Engineer: The target is an HTH arsR-type domain-containing protein.

Target sequence: MRESQIIFMDIIEQLLAGHRRESVVGSKTRKVFESICSKWPANPLEVASSLDEEGDVKTLSAKYLYHFRKLSESGLIRMKKIGNTYVAWPTDIEKLRMIHHMTREM

Starting nanobody: EVQLVESGGGLVQPGGSLRLSCAASGRTFSIIVMAWFRQAPGQEREFVAGIFWGDGKTLYADSVRGRFTNSRDNSKNTLYLQMNSLRAEDTAVYYCAALSLSLSPGTGRLSPIIYWGQGTLVTVSS

In silico complex, binder last:
């Protein structure tokens, strides 16, 4: 069990060393990213709700979709249109960063 | 709930080539990284090659760079390792591994899990 984790830590560290995070996003966009990382897949209204924001559905959806697009352009999430909305999830490298953080905190 | 089955190992002469396959089944949607590891007798298991499952970006150990190529077929959930210019020191049991991260429904709890195949033997000998 621990030996498997030690072996895989080498691959995790090598992969992360090759993919330094170079993107800078504003504080609101970062909170949107953190919401997606806590519960994916997620659409814009689900994220707005998780951040306790209320408002007109069309306005709120457009506001949060702006943040989704910024995150996608920065390589932090992937997104896909499904019907009349979008769903988002973290990129593989960002999921790997989450695993690395979890294993180092132990 | 991910099963990995390696195949393609065998006996080959130095300078030869082999192609390993690793078929993944089960809850494959949560896989982040697929990788090859190898273990020679009396040695610790070592990293050979890795690939990000979503975007296909690869990484290689220095000892195999330029000789081995990692690739994937997403329609078959299969990882491949093309091994060229094989040397005696490449002799080992080769293991496929998968790193997954899933989010528990209802709780949102993250669950990182490592899955291993049973291995396939590659022997490089005259």
């Amino acid at each position: 069990m621990r030996e498997s984790q030690i072996i895989f830590m080498d691959i995790i560290e090598q992969l992360l060393a090759g993919h330094r995070r170079e993107s800078v996003v504003g504080s609101k966009t970062r909170k949107v990213f953190e919401s997606i990382c806590s519960k994916w897949p997620a659409n814009p209204l689900e994220v707005a709700s998780s951040l306790d924001e209320e408002g007109d559905v069309k306005t709120l959806s457009a506001k949060y979709l702006y943040h989704f697009r910024k995150l996608s352009e920065s390589g932090l999430i992937r997104m896909k249109k499904i019907g009349n909305t979008y769903v988002a999830w973290p990129t593989d490298i960002e999921k790997l960063r989450m695993i690395h953080h979890m294993t180092r905190e132990m | 709930e991910v099963q990995l089955v390696e195949s393609g190992g065998g006996l080959v002469q130095p300078g030869g080539s082999l192609r390993l396959s690793c078929a993944a089944s089960g809850r494959t949607f949560s896989i982040i990284v697929m990788a090859w590891f190898r273990q020679a007798p009396g040695q610790e298991r070592e990293f050979v090659a890795g690939i990000f499952w979503g975007d296909g970006k690869t990484l290689y150990a220095d000892s195999v760079r330029g000789r081995f190529t990692n690739s994937r077929d997403n329609s078959k959930n299969t990882l491949y390792l093309q091994m060229n210019s094989l040397r005696a020191e490449d002799t080992a049991v080769y293991y496929c591994a998968a790193l997954s991260l899933s989010l528990s429904p209802g709780t949102g709890r993250l669950s990182p899990i490592i899955y291993w195949g049973q291995g396939t033997l590659v022997t490089v000998s005259s």

Analyst: All structures and binding changes here are computed, and none is confirmed by measurement.

Engineer: Numbering each chain sequentially, what does K57G in the binder's CDR2 do? Lys57 lies against target His19 and hydrogen-bonds to it.

Analyst: It ranks better and becomes the working design. Gly57 makes no lasting contact, but binder Asp55 gains a salt bridge to target Arg78 and backbone hydrogen bonds with Asp92. Glycine's flexibility may let the loop settle there.

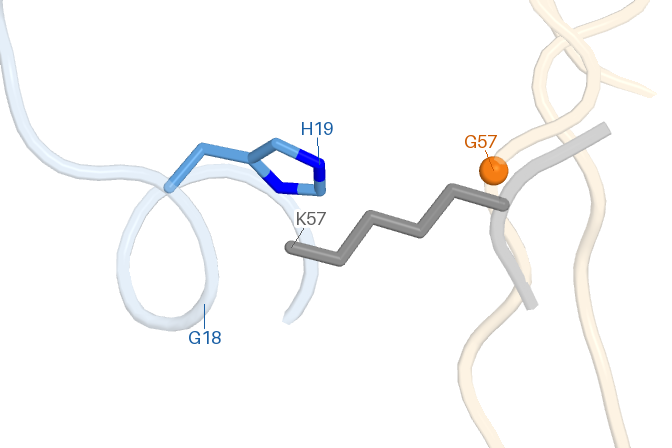
K57G near target Gly18 and His19, with the old side chain gray, the new one orange and target residues blue. Here and below, any dashes link polar atoms that lie close in one sampled model; a bond that most other predictions lack is treated as absent in the text.

Engineer: And L110I in CDR3? Leu110 rests on target Trp40 and Met98.

Analyst: It is predicted to weaken binding sharply, and the complex cannot be modelled reliably. Isoleucine branches closer to the backbone, which may spoil the fit.

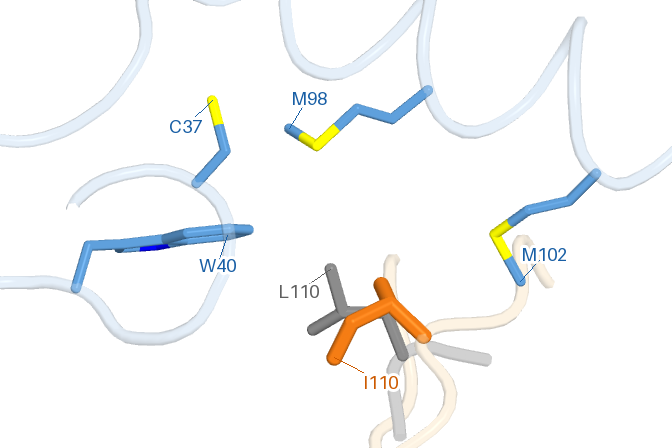
L110I overlaid on the earlier pose, near target Trp40, Met98 and Met102.

Engineer: What about L101Y, where CDR3 meets target Trp40, Lys95 and Ile99?

Analyst: It ranks far worse, with no dependable placement. A tyrosine ring is probably too bulky for the space leucine fills.

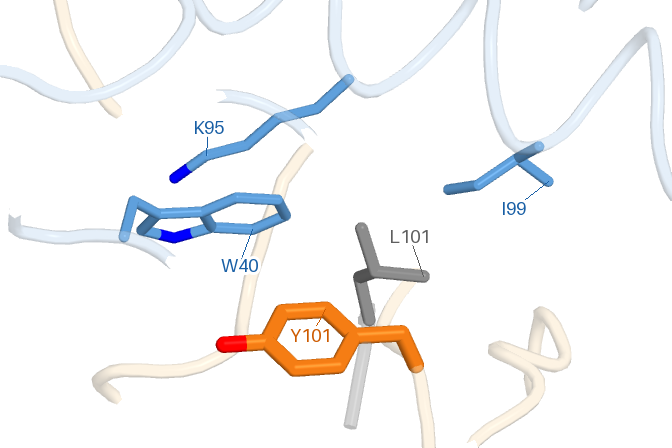
L101Y overlaid on the earlier pose, near target Trp40, Lys95 and Ile99.

Engineer: CDR3's Ile114 touches target Ser4, Gln5 and Phe8. How does I114M fare?

Analyst: It is expected to reduce affinity greatly, and the binding arrangement becomes uncertain. Methionine is hydrophobic too, but perhaps lacks the compact shape this site needs.

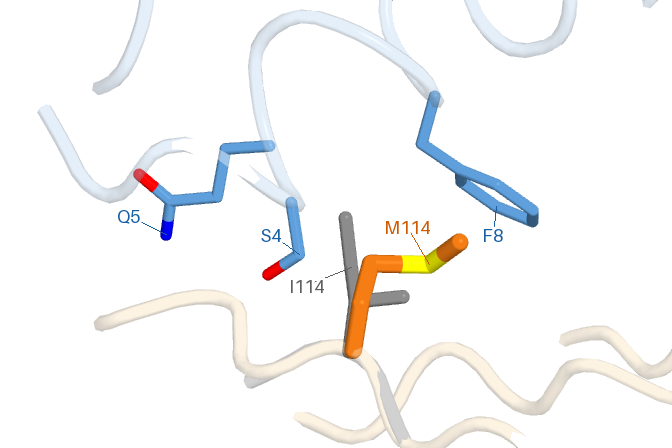
I114M overlaid on the earlier pose, near target Ser4, Gln5 and Phe8.

Engineer: In CDR1, Val33 contacts target Leu15. What does V33I change?

Analyst: It ranks about the same, so valine stays. Ile33 touches target Leu96 instead, while binder Phe52 loses target His19 and Ile93, and binder Leu59 loses target Gln14. The extra carbon seems to rearrange contacts without net benefit.

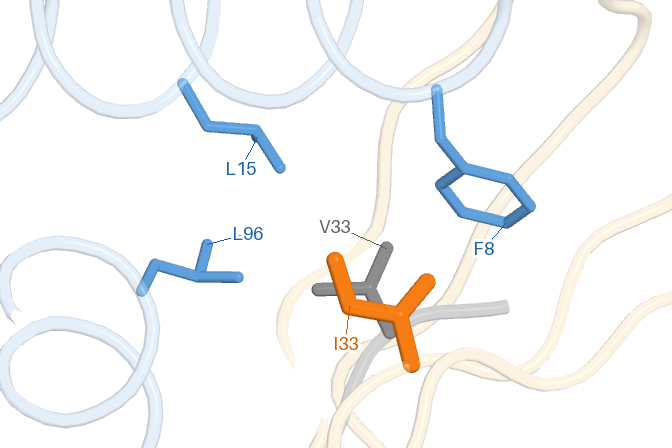
V33I beside target Phe8, Leu15 and Leu96.

Engineer: What about D55T in CDR2? Asp55 has the salt bridge to target Arg78 and the hydrogen bonds with Asp92, though it also sits near Asp92's negative charge.

Analyst: It is predicted to weaken binding. Thr55 only grazes both residues, suggesting that the salt bridge and hydrogen bonds outweigh the repulsion.

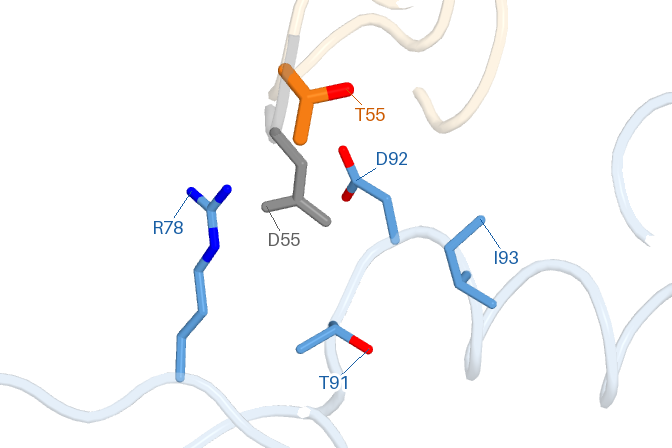
D55T beside target Arg78 and Asp92.

Engineer: Leu59 in CDR2 lies against target Gln14 and Leu15. What happens with L59F?

Analyst: It is expected to enhance affinity and joins the working design. Phe59 keeps only Leu15, binder Val33 moves from Leu15 to target Leu96, and binder Phe52 loses target His19. The broad ring may cover Leu15 better, though the contacts alone don't explain the gain.

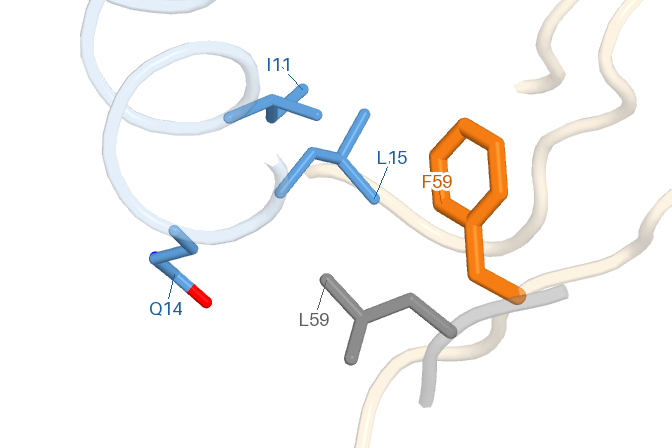
L59F beside target Ile11, Gln14 and Leu15.

Engineer: And F59V, replacing that ring on target Leu15?

Analyst: It ranks worse. Val59 still reaches Leu15, and the shifts at binder Val33 and Phe52 reverse, while binder Ala97 loses target Phe8. Valine probably buries less of the hydrophobic surface.

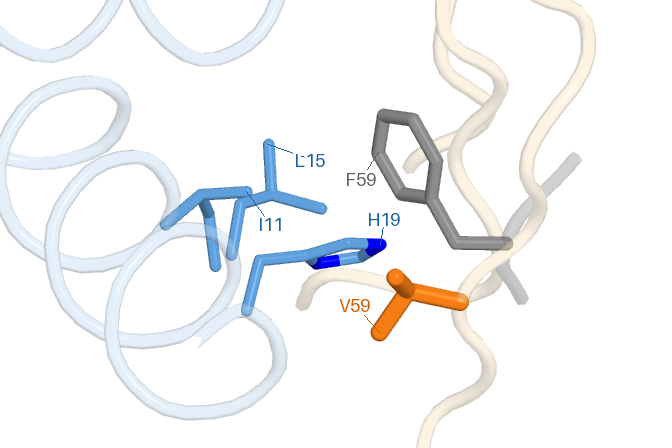
F59V beside target Ile11, Leu15 and His19.

Engineer: Binder Ile114 now touches target Gln5 and Phe8. How does I114L do?

Analyst: It is predicted to weaken binding severely, leaving no trustworthy model. Since leucine and methionine both fare badly, isoleucine's branch next to the backbone may be what matters.

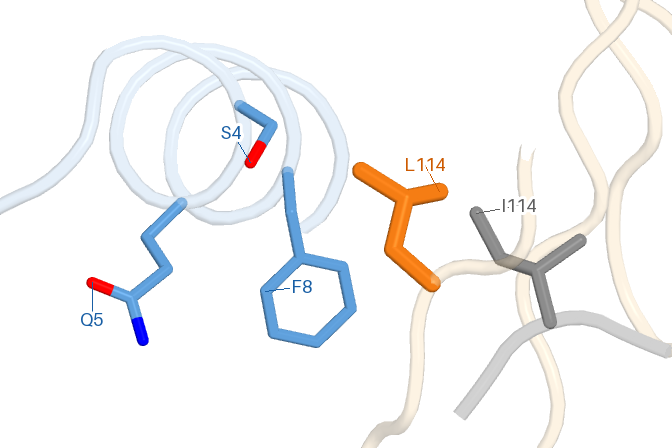
I114L beside target Ser4, Gln5 and Phe8.

Engineer: Pro112 in CDR3 contacts target Ile99. What does P112Y do?

Analyst: This substitution is predicted to strengthen binding and is carried forward. Tyr112 keeps Ile99, adds target Met9, Met102 and Thr103, and hydrogen-bonds to Gln5. Its ring apparently spans a largely hydrophobic patch that proline cannot, with a polar partner at the edge.

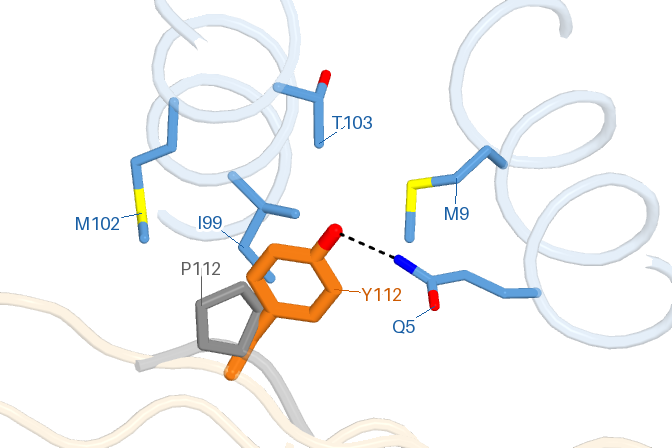
P112Y beside target Gln5, Met9, Ile99, Met102 and Thr103.

Engineer: What about Y112A, at that same patch?

Analyst: It ranks far worse, and the binder cannot be placed with confidence. A methyl group presumably offers neither tyrosine's reach nor proline's hold on the loop's shape.

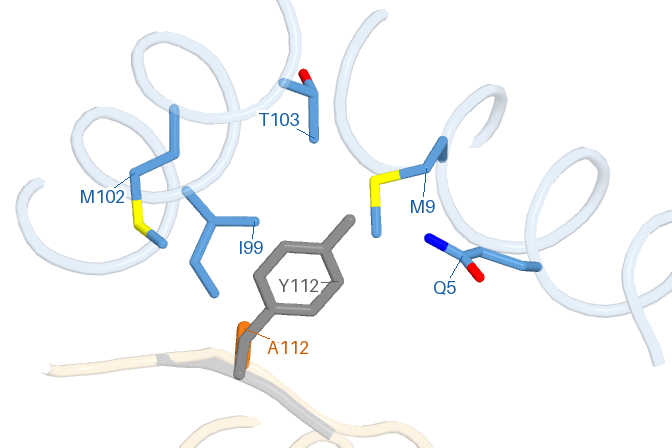
Y112A overlaid on the earlier pose, near target Gln5, Met9, Ile99, Met102 and Thr103.

Engineer: CDR3's Leu99 sits among target Phe8, Ile12 and Ile99. What comes of L99F?

Analyst: It is expected to reduce affinity steeply, with no reliable structure. The surroundings are hydrophobic, so the ring's size and rigidity are the likely trouble.

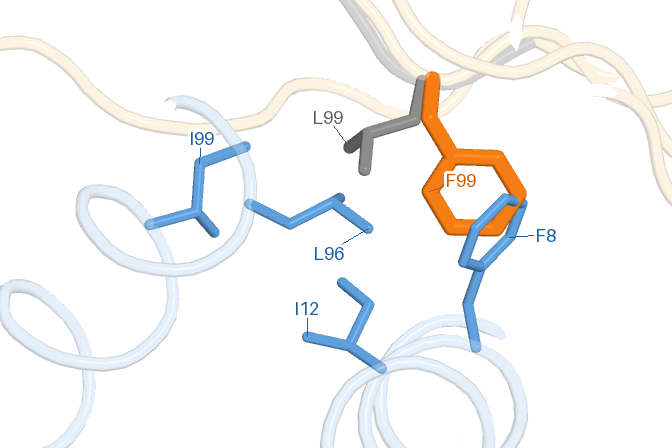
L99F overlaid on the earlier pose, near target Phe8, Ile12, Leu96 and Ile99.

Engineer: Binder Tyr112 hydrogen-bonds to target Gln5 and covers the patch around Ile99. How does Y112S compare?

Analyst: This variant ranks far worse, and its position on the target is unresolved. Serine retains a hydroxyl, but is probably too short to reach Gln5 or cover the patch.

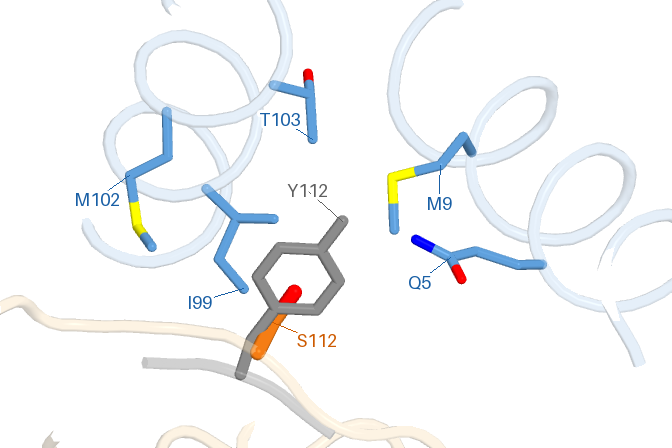
Y112S overlaid on the earlier pose, near target Gln5, Met9, Ile99, Met102 and Thr103.

Engineer: And F59Y, adding a hydroxyl to the binder's ring on target Leu15?

Analyst: It is predicted to weaken binding greatly. The binder shifts, Tyr59 hardly meets Leu15, and binder Val33 and Tyr112 lose target Phe8 and Met9, respectively. The hydroxyl may lack room or be costly to bury in the earlier arrangement.

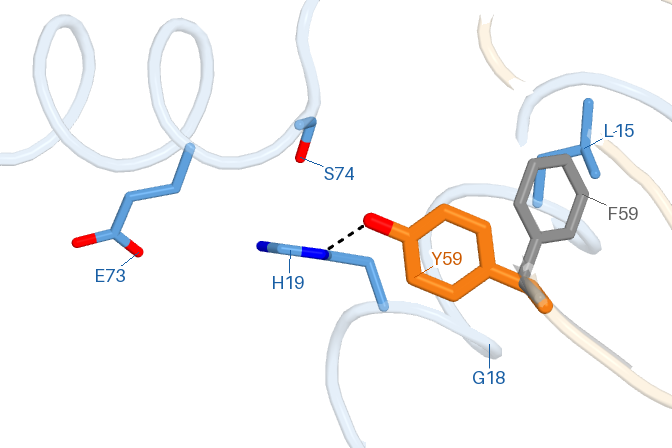
F59Y with the old binder overlaid on the new pose, near target Leu15, Gly18, His19, Glu73 and Ser74.

Engineer: Gly54 in CDR2 makes a backbone hydrogen bond to target Asp92. What does G54L do?

Analyst: It ranks far worse and yields no convincing complex. The close approach may leave no room for a side chain, or the loop may need a bend that favors glycine.

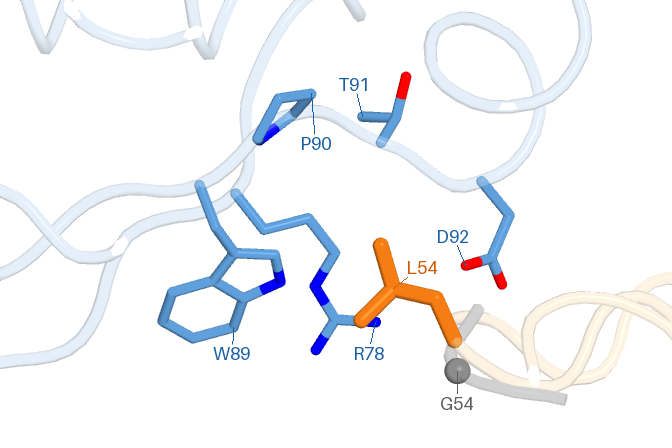
G54L overlaid on the earlier pose, near target Arg78, Trp89, Thr91 and Asp92.

Engineer: What about Y112R, where the binder's tyrosine meets target Gln5, Met9, Ile99, Met102 and Thr103?

Analyst: It is expected to reduce affinity sharply, and the docking is uncertain. Arginine has the length, but a flexible, charged side chain probably suits this hydrophobic surface poorly.

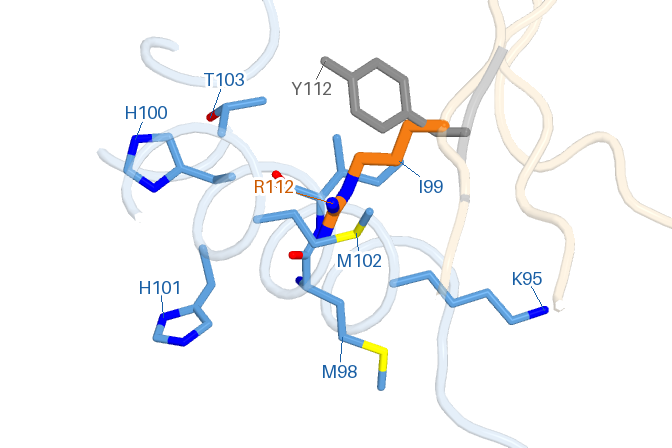
Y112R overlaid on the earlier pose, near target Met98, Ile99, Met102 and Thr103.

Engineer: Ile32 in CDR1 rests against target Lys95 and Leu96. How does I32Y fare?

Analyst: It ranks far worse, with no dependable binding arrangement. Tyrosine may crowd the target helix where the smaller isoleucine fits.

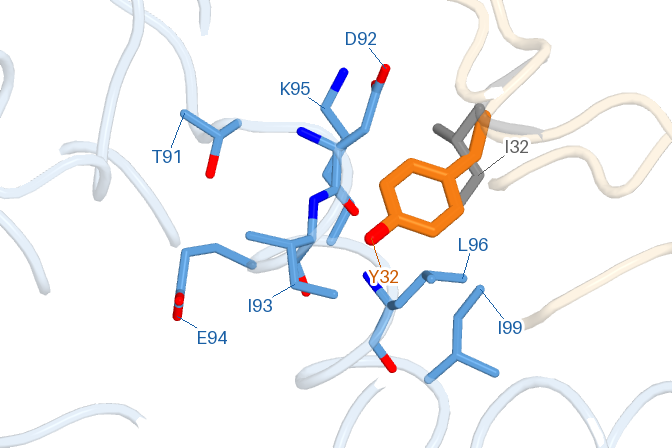
I32Y overlaid on the earlier pose, near target Asp92, Lys95 and Leu96.

Engineer: Which design comes out best overall?

Analyst: The one carrying K57G, L59F and P112Y. It ranks far better than the start, although its predicted interface is only moderately confident.

Final nanobody: EVQLVESGGGLVQPGGSLRLSCAASGRTFSIIVMAWFRQAPGQEREFVAGIFWGDGGTFYADSVRGRFTNSRDNSKNTLYLQMNSLRAEDTAVYYCAALSLSLSPGTGRLSYIIYWGQGTLVTVSS

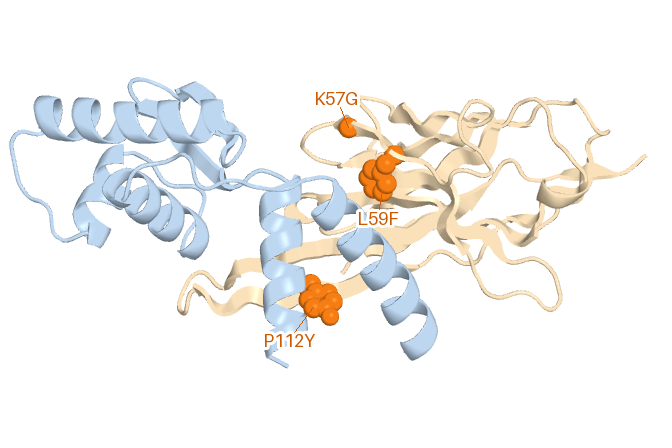
The whole final complex, with the target pale blue, the binder pale orange and the substituted side chains as orange spheres.

Engineer: What does this target want from a binder?

Analyst: The predictions favor a closely fitted hydrophobic face over the target helices bearing Phe8 and Leu15, and Leu96, Ile99 and Met102, extending to Trp40. On the binder, that means leucine at 99, 101 and 110 and isoleucine at 32 and 114, while 33 accepts valine or isoleucine. Framework residues Phe37, Phe47 and Trp116 also contact the first helix, though their importance is untested.

Aromatic rings are favored as phenylalanine at binder position 59, against target Leu15, and tyrosine at 112, covering the Ile99 patch and hydrogen-bonding to Gln5. At the polar edge, the models prefer binder Gly54, Asp55 and Gly57, with Asp55 engaging target Arg78 and Asp92.

They disfavor larger rings at binder positions 32, 99 and 101, leucine at 54, loss of the charge at 55, valine or tyrosine at 59, and alanine, serine or arginine at 112. Even similar hydrophobic side chains rank far worse at 110 and 114, so shape appears to matter as much as hydrophobicity.